Client: What sort of surface does this binder cover? The target is a helix-turn-helix transcriptional regulator from Actinomycetes, and the binder is an antibody Fv with a heavy chain (H:) and a light chain (L:). These are the sequences, each chain numbered straight through from its first residue.
Target: MTIEPASGRHLVGILLAAYGLTAREREICLEVMTGHSTAAIADRLSISPHTVQDHLKAAFTKVGVRSRGELVATLRPDDPTAKP
Starting design: VH: DVQLQESGPSLVKPSQTLSLTCSVTGDSIEYNGWSWIRKFPGNRLEYMGYVYIEGDIYYNPSLKSRISITRDTSKNQYYLDLNSVTTEDTATYYCANNSFDYWGQGTLVTVSA VL: DIVLTQSPATLSVTPGNSVSLSCRASQSVRNEVHWYQQKSHESPRLLIKYANQLLSGIPSRFSGSGSGTDFTLSINSVETEDFGMYFCQQLHSSYVTFGGGTKLEIK

Backbone model:
């Protein structure tokens, strides 16, 4: 997790750490917040899409959501610095 | 609460297509990825491939010319077709979720003349 | 193509003794190894994710270790219910592979 002046990406990193995600789970969640598909995340991280989905499912459980859309809404609903 | 159940023929003739169905209850298949795995006589497990929530499909390269995995979200089912089978395709076939923490009971398929 | 080699092929043990099962990968898979138990006439049962993360509901006598190419499943004080097949699985490459398995049997 990188710390910079109050940016939306760094705030998301702080929130993800608070949910007790593993380092890999946080890394994949940040890719989701950037807007990458599961296939794009798999390619970028040099792992199988199956592994990406497994980490996302674990992260969803810890955050209390069921989908990518719910994850994004949970981590960004009031972030004034977040951009598409 | 998630349950998976394989169904299909127990006997298939060489050169035919093996077709299996995985029926899923307790979760919608559109919110997860789903895999096919088989176990040969002699206890060797082989990952066959999976269908993914965003429509991506990944196949074991050794099967890529013969395998097709599809799904029907309205029936909450996903399917395996394996073309041009031989006796070496005799195995117990399992469906599983992408985390591999839920598996079907397995169905033995014998390929024999 | 990542090959997982499990050894020994068969391991005979008296209940109460401890055992270690080996899984070696043909190239680094980092920590992306899972371990399964499969008893006769049952489906595989996931025990350990990502080399060392014990799943909820699995007895604490099971543990996993290793990274890179060498992985170990340890069973402290084997119980009669532990006999069966054990498989490792890698999830590092673009597709999944399994090891050949180790049969744990009563001595």
């Amino acid at each position: 997790m990188t710390i910079e002046p109050a940016s939306g990406r760094h705030l998301v990193g702080i929130l993800l750490a608070a949910y007790g995600l593993t380092a890999r789970e946080r890394e994949i969640c940040l890719e989701v917040m950037t807007g990458h598909s599961t296939a794009a995340i798999a390619d970028r991280l040099s792992i199988s899409p199956h592994t990406v989905q497994d980490h996302l499912k674990a992260a969803f459980t810890k955050v209390g959501v069921r989908s990518r859309g719910e994850l994004v809404a949970t981590l960004r609903p009031d972030d004034p610095t977040a951009k598409p | 609460d998630v349950q998976l159940q394989e169904s299909g023929p127990s006997l298939v003739k060489p050169s035919q297509t093996l077709s299996l169905t995985c029926s899923v209850t307790g979760d919608s298949i559109e919110y997860n990825g789903w895999s096919w795995i088989r176990k040969f006589p002699g206890n060797r497990l082989e990952y066959m491939g999976y269908v993914y929530i965003e429509g991506d499909i990944y196949y074991n390269p050794s099967l890529k010319s013969r395998i097709s995995i599809t799904r029907d979200t309205s029936k909450n089912q996903y399917y395996l077709d394996l073309n041009s089978v031989t006796t070496e395709d005799t195995a117990t076939y399992y469906c599983a979720n992408n985390s591999f923490d839920y598996w079907g009971q397995g169905t033995l398929v014998t390929v024999s003349a | 193509d990542i090959v997982l080699t499990q050894s020994p092929a068969t391991l005979s043990v008296t209940p109460g003794n401890s055992v270690s099962l080996s899984c070696r990968a043909s190239q680094s898979v980092r920590n992306e190894v899972h371990w399964y138990q499969q008893k006769s006439h049952e489906s595989p049962r996931l025990l350990i994710k990502y080399a060392n993360q014990l799943l909820s509901g699995i007895p604490s006598r099971f543990s996993g270790s290793g990274s890179g190419t060498d992985f170990t499943l340890s069973i402290n004080s084997v119980e009669t219910e532990d006999f069966g097949m054990y498989f490792c699985q890698q999830l590092h490459s673009s597709y999944v592979t399994f090891g050949g398995g180790t049969k744990l049997e009563i001595k």

Consultant: A mostly polar, helical one with charges of both signs. Residues without a prefix are the target's. In the starting model, the heavy chain spans T38, P49, H50, Q53 and R68, while the light chain reaches R24, H50, T51, D54 and H55. The structures and the binding verdicts alike are computed, not measured, and either may be mistaken.

Client: The starting design is the first incumbent. Take a paired replacement: G to D at position H:33 and Y to V at position L:50. H:G33 gives a backbone hydrogen bond to Q53; L:Y50 hydrogen-bonds to D54 and H55 and packs against H55. Would the pair be a gain or a loss for binding to the target?

Consultant: A loss, by prediction, so the incumbent stays. Neither new residue has a reliable modelled position. Valine's side chain cannot hydrogen-bond, which may be part of the cost, but the pair doesn't separate the two effects.

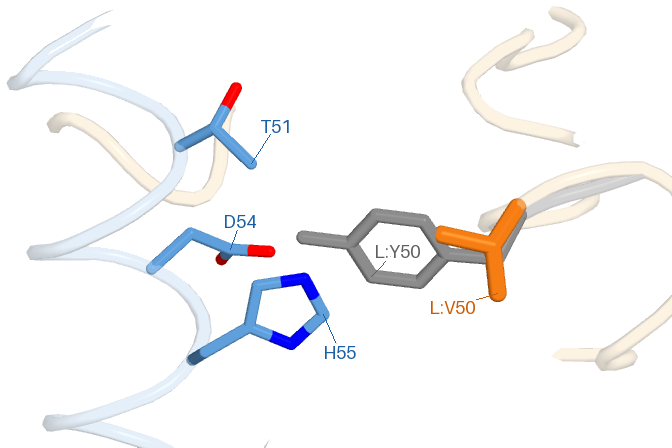
L: Y to V at position 50, laid onto the earlier design's pose near T51, D54 and H55, with the old side chain gray, the new one orange and the target blue. Dashes in these pictures mark polar contacts in a single prediction; a bond that most other predictions lack is treated as absent in the text.

Client: Next, Y to H at position H:52. The tyrosine packs against T38 and Q53. Characterise the effect on binding to the target.

Consultant: Neutral: predicted binding is about unaltered, and the incumbent stays. H:H52 still packs on T38 and Q53 and adds P49, while L:E32 gains a hydrogen bond to T51. One aromatic ring probably stands in for another here.

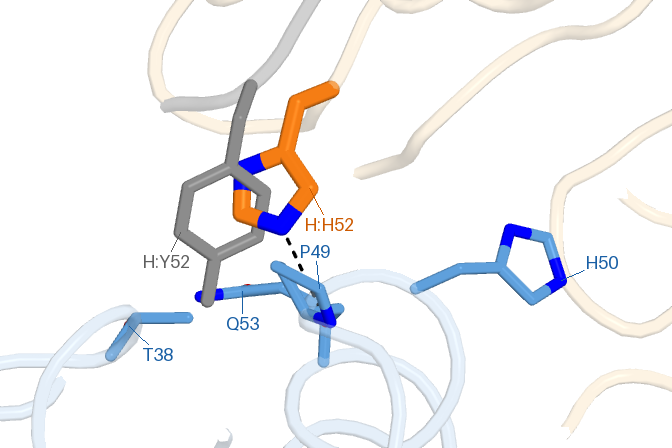
H: Y to H at position 52, beside T38, P49, H50 and Q53.

Client: Now a light-chain pair: R to S at position L:30 and Y to K at position L:50. L:R30 sits near R24, like charge facing like, and L:Y50 has its contacts with D54 and H55. Would swapping the incumbent for this variant improve our hit?

Consultant: No, the prediction is a lateral change, and the incumbent stays. L:S30 makes no lasting contact, and L:K50 hydrogen-bonds to T51 instead. The neighbouring L:K49 loses its salt bridge with D54, so gains and losses plausibly offset each other.

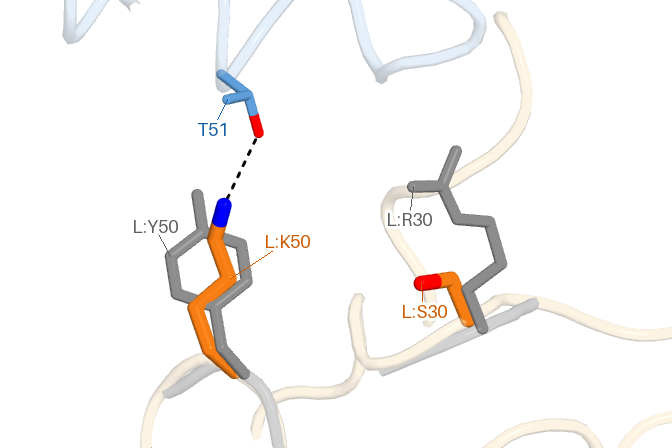
L: Y to K at position 50 and R to S at position 30, with the old binder laid onto the new pose near T51.

Client: Back to the heavy chain: D to K at position H:27 with D to Y at position H:56. H:D27 has no lasting contact, and H:D56 only grazes A39. Is the pair a gain or a loss for binding?

Consultant: A loss, as predicted; the incumbent is kept. Neither new side chain is placed reliably. The old residues do so little in this pose that the contacts don't explain the drop.

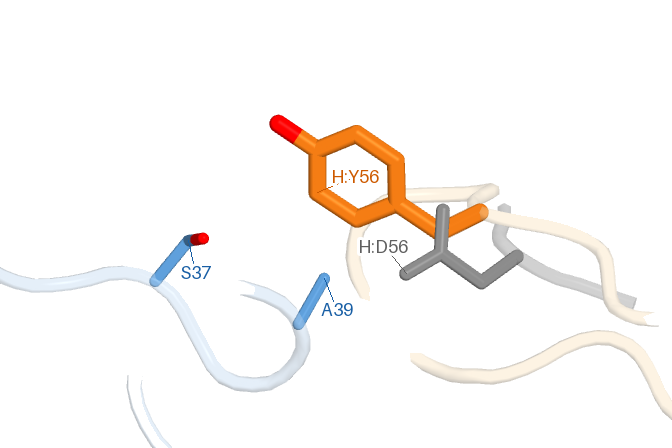
H: D to Y at position 56, near S37 and A39.

Client: And E to G at position H:54? That glutamate hydrogen-bonds to the backbone of T38 and forms a salt bridge with R68. How would you characterise the replacement?

Consultant: Neutral, with predicted binding about the same, so the incumbent stays. Glycine makes no lasting contact. However, the side chain of H:N98 gains a hydrogen bond to H50, and L:E32 gains one to T51, which may make up for the loss.

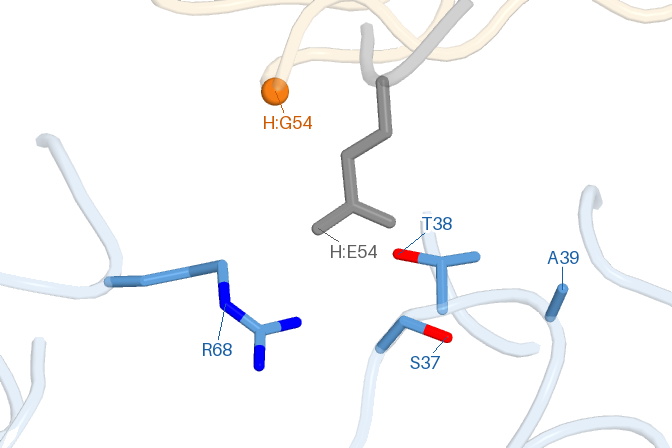
H: E to G at position 54, near S37, T38, A39 and R68.

Client: The next round joins K to H at position L:49 and L to T at position L:91. L:K49 has a salt bridge with D54; L:L91 packs on H50 and gives a backbone hydrogen bond to T51. Would the swap improve on the incumbent?

Consultant: No, it's a predicted lateral change, and the incumbent stays. L:H49 loses the salt bridge. L:T91 still packs on H50 and hydrogen-bonds with S48 and T51, so the polar threonine may offset what is lost next door.

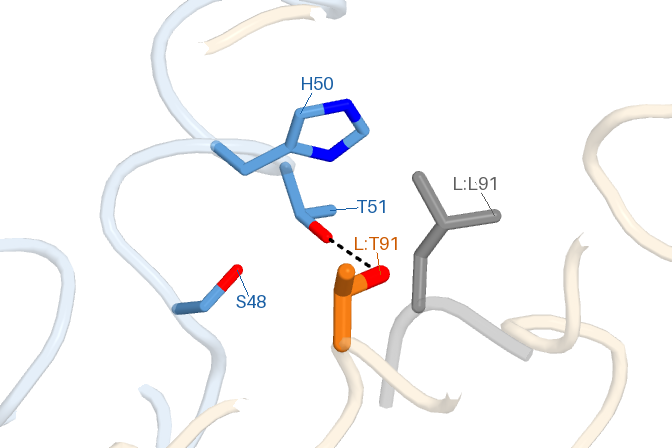
L: L to T at position 91, near S48, H50 and T51.

Client: What about K to R at position L:49 together with Y to R at position L:50? The lysine pairs with D54, and the tyrosine touches D54 and H55. Gain or loss?

Consultant: A predicted loss; the incumbent stays. Neither arginine has a dependable modelled position. Arginine keeps lysine's positive charge at position 49, so simple charge doesn't explain the result, and the pair can't say which replacement is at fault.

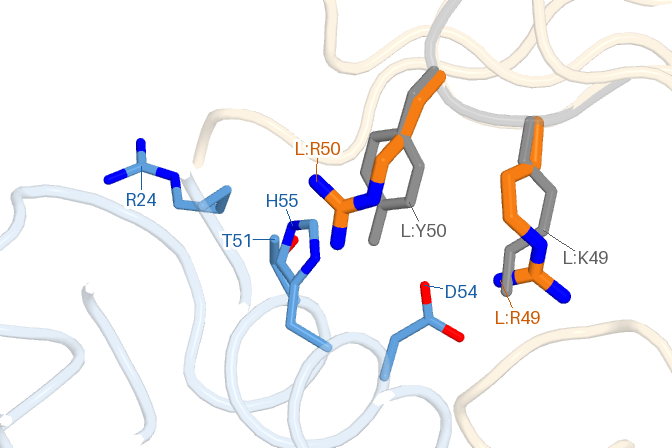
L: Y to R at position 50 and K to R at position 49, laid onto the earlier design's pose near R24, T51, D54 and H55.

Client: Another pair: N to R at position H:32 and L to R at position L:91. H:N32 only grazes Q53 and K57, while L:L91 has its contacts with H50 and T51. Characterise the effect on binding.

Consultant: Unfavourable: binding is predicted to suffer, and the incumbent stays. Neither arginine settles into a reliable position. At position H:32, a positive charge near K57 probably repels it, though the share of each replacement is unknown.

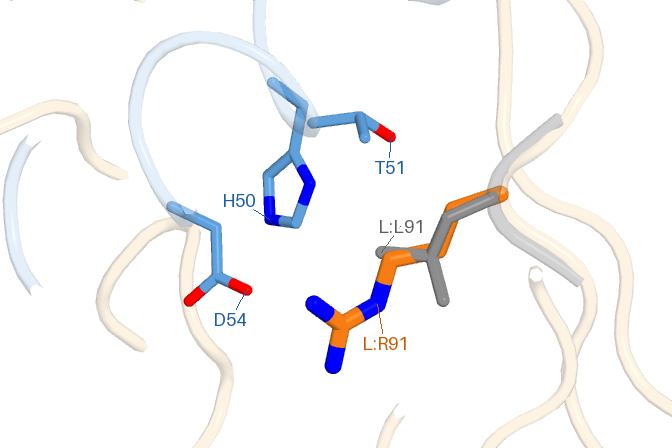
L: L to R at position 91, laid onto the earlier design's pose near H50, T51 and D54.

Client: Then Y to R at position H:50 with F to Y at position H:100. H:Y50 packs on P49 and H50 and hydrogen-bonds to the backbone of H50; H:F100 also packs on H50. Does this variant improve on the incumbent?

Consultant: No, the prediction is again a lateral change, and the incumbent stays. The binder shifts on the target, and neither new residue keeps a lasting contact. H:E30 now packs on R66, H:Y31 on V65, and H:I53 gives a backbone hydrogen bond to Q53. In exchange, H:N98 and H:S99 lose hydrogen bonds to H50 and D54, a plausible balance.

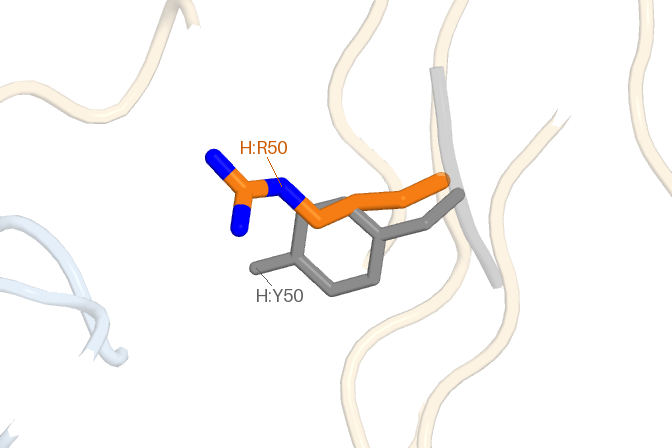
H: Y to R at position 50, with the old binder laid onto the new pose and no target residue close enough to be drawn.

Client: Position H:50 again, now Y to N, joined by E to V at position H:54. The tyrosine still has P49 and H50, and the glutamate has T38 and R68. A gain or a loss?

Consultant: A gain, and a large one by prediction, so this variant becomes the incumbent. The binder shifts again. H:N50 has no lasting contact, H:V54 packs on V32 and R68, and H:I53 both packs on Q53 and gives it a backbone hydrogen bond. H:F100 lets go of H50. New nonpolar contact at position 54 may help, but the credit can't be divided between the two.

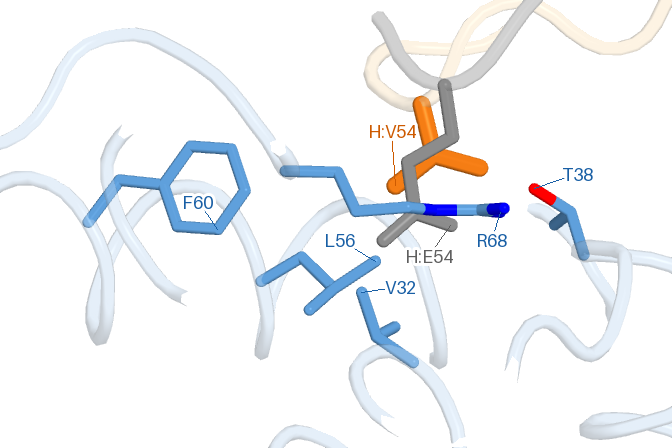
H: E to V at position 54, with the old binder laid onto the new pose near V32, T38, L56, F60 and R68.

Client: On this new incumbent, consider Y to G at position H:31. The tyrosine packs on V65 and R66. How does the replacement affect binding?

Consultant: Favourable: predicted binding improves plainly, and the glycine is carried forward. H:G31 hydrogen-bonds through its backbone to K57 and R66. Removing the bulky side chain may let the backbone come closer, and this single change isolates the benefit.

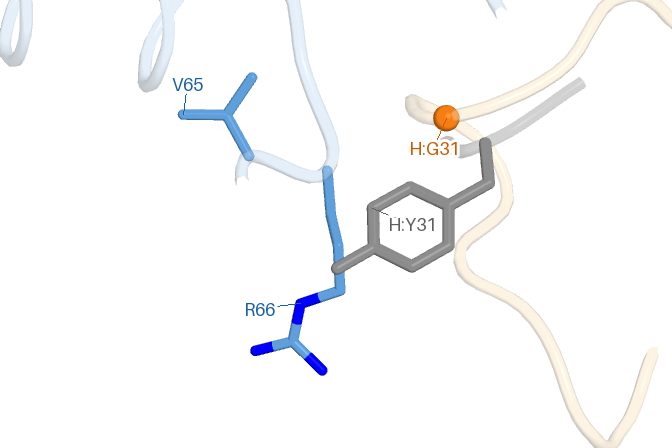
H: Y to G at position 31, near V65 and R66.

Client: Now I to T at position H:53 with D to E at position H:56. H:I53 packs on Q53, L56, K57 and F60 and gives a backbone hydrogen bond to Q53. H:D56 packs on S37 and T38 and hydrogen-bonds to T38 and A39. Is this swap an improvement?

Consultant: No, a predicted setback; the incumbent stays. H:T53 keeps L56 and F60 and hydrogen-bonds to Q53, but loses its packing on Q53 and K57. H:E56 keeps S37 and T38 but loses A39. Threonine is less greasy than isoleucine, which may weaken the nonpolar contact, though the pair leaves that unproven.

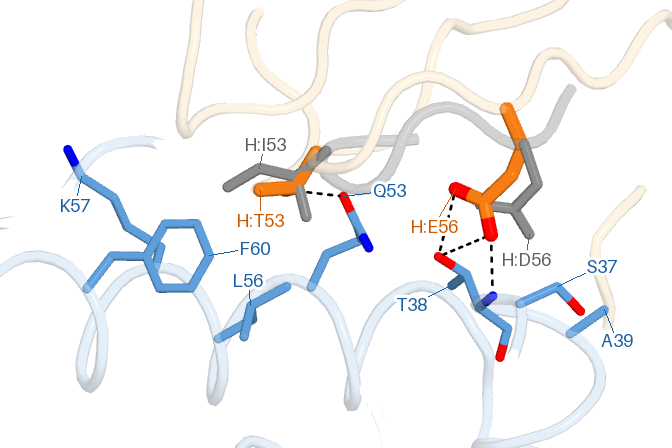
H: I to T at position 53 and D to E at position 56, near S37, T38, A39, Q53, L56, K57 and F60.

Client: Then Y to R at position L:50, this time alone. In the incumbent, that tyrosine hydrogen-bonds to D54. Would it be a gain or a loss?

Consultant: A plain gain, by prediction, and the arginine joins the incumbent. L:R50 forms a salt bridge with D54 and a hydrogen bond to T51. Its positive charge probably suits the acidic D54. Here L:K49 is unchanged and the binder sits differently from the earlier round with arginine at both positions.

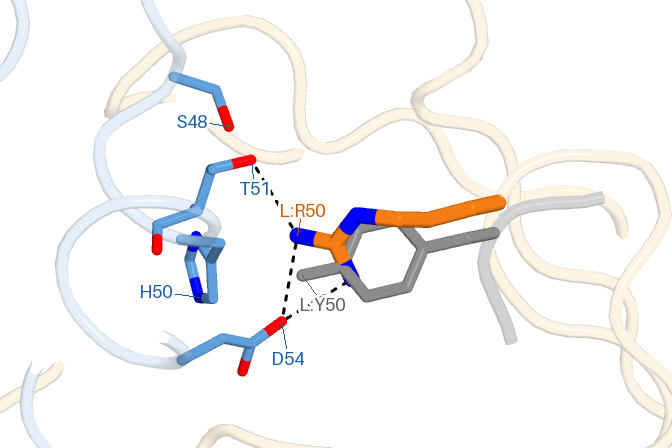
L: Y to R at position 50, near S48, H50, T51 and D54.

Client: Next, N to D at position H:32 and V to E at position H:54. H:N32 packs on K57 and hydrogen-bonds to it; H:V54 packs on V32. Characterise the effect.

Consultant: Favourable: binding is predicted to improve plainly, and both replacements are kept. H:D32 forms a salt bridge with K57. H:E54 packs on S37, T38 and R68 and hydrogen-bonds to T38. Opposite charges likely help at position 32, but the pair can't show how much each contributes.

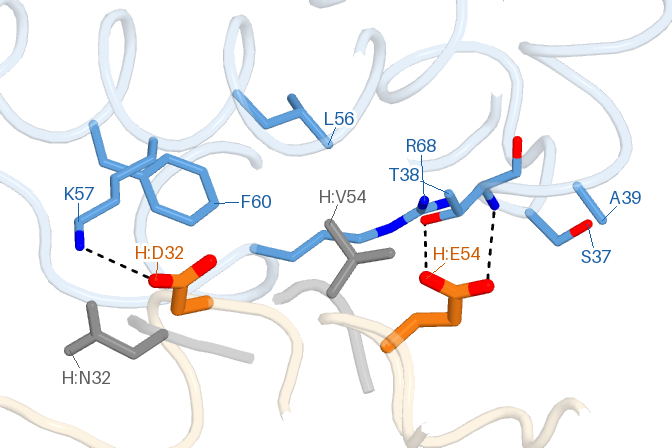
H: V to E at position 54 and N to D at position 32, near S37, T38, A39, L56, K57, F60 and R68.

Client: Position H:53 returns, I to T, with N to S at position H:98. The isoleucine packs on Q53, L56 and F60 and has its backbone bond to Q53. H:N98 packs on H50 and Q53 and hydrogen-bonds to H50, Q53 and D54. Does the variant beat the incumbent?

Consultant: No, it's a predicted setback, and the incumbent stays. H:T53 turns to Q53 and R68 and leaves L56 and F60. H:S98 merely brushes H50 and Q53, probably because serine is shorter than asparagine. The two losses come together.

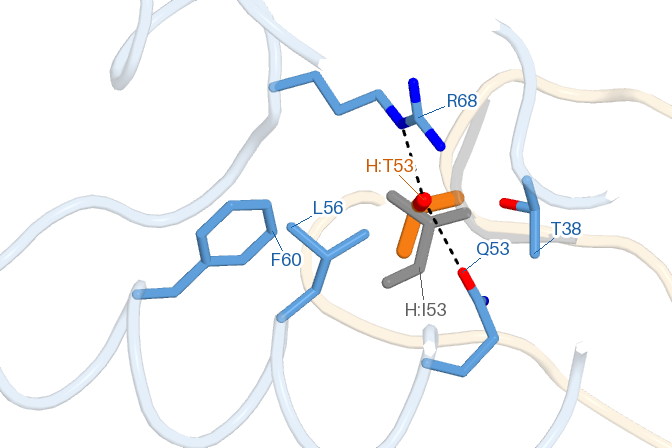
H: I to T at position 53, near T38, Q53, L56, F60 and R68.

Client: And E to F at position H:30 with Y to K at position H:52? H:E30 packs on S67, and H:Y52 packs on T38, P49 and Q53. Gain or loss?

Consultant: A loss, and a large one by prediction, so the incumbent is unchanged. Neither new side chain has a reliable position. Lysine lacks the aromatic ring that tyrosine and histidine share at position 52, which may matter, but H:F30 could be equally to blame.

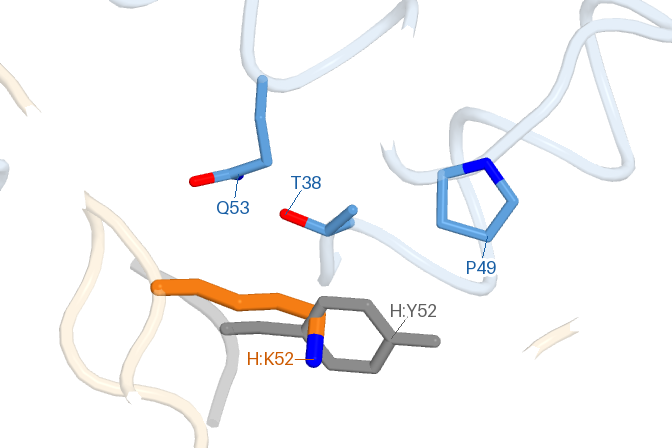
H: Y to K at position 52, near T38, P49 and Q53.

Client: Which design is the best overall, then?

Consultant: The incumbent from the round that brings in H:D32 and H:E54. It is predicted to bind far better than the start, from which it differs by H:G31, H:D32, H:N50 and L:R50; H:E54 is back to the original residue.
Best design: VH: DVQLQESGPSLVKPSQTLSLTCSVTGDSIEGDGWSWIRKFPGNRLEYMGNVYIEGDIYYNPSLKSRISITRDTSKNQYYLDLNSVTTEDTATYYCANNSFDYWGQGTLVTVSA VL: DIVLTQSPATLSVTPGNSVSLSCRASQSVRNEVHWYQQKSHESPRLLIKRANQLLSGIPSRFSGSGSGTDFTLSINSVETEDFGMYFCQQLHSSYVTFGGGTKLEIK

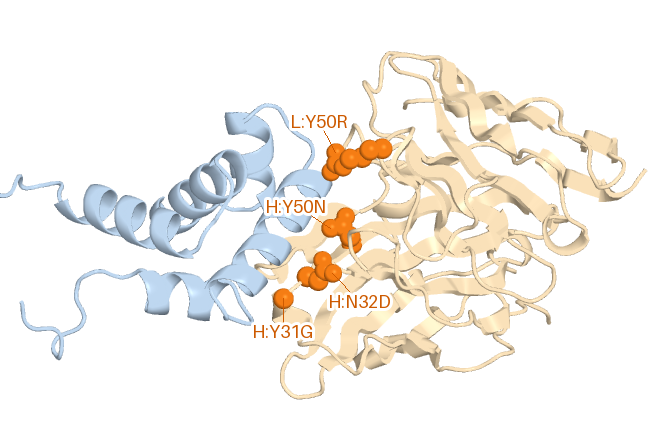
The whole complex, target pale blue and binder pale orange, with side chains that differ from the start as orange spheres.

Client: What does this target want from a binder?

Consultant: The predictions favor charges matched to its own. An acid at position H:32 suits K57, where arginine sits in a losing pair, and H:D27 also pairs with K57 in the best model. Arginine at position L:50 suits D54 in the shifted pose, but its earlier pairing with L:R49 fares badly, so keeping L:K49 is the safer choice.

Small size is favored at position H:31, where glycine's backbone meets R66. At position H:53, a greasy side chain should cover L56 and F60; threonine loses in both pairs that include it. An aromatic ring at position H:52 suits T38, P49 and Q53, and lysine there is a risk. Asparagine at position H:98 reaches H50, Q53 and D54, where serine falls short.

Position H:54 depends on its setting: glycine is neutral at first, valine belongs to a winning pair, and glutamate belongs to a later one, touching S37, T38 and R68. The benefit of H:N50 is likewise tied to its partner. Above all, avoid positive charge facing K57 and the loss of nonpolar cover over L56 and F60, remembering that most of these lessons come from paired replacements.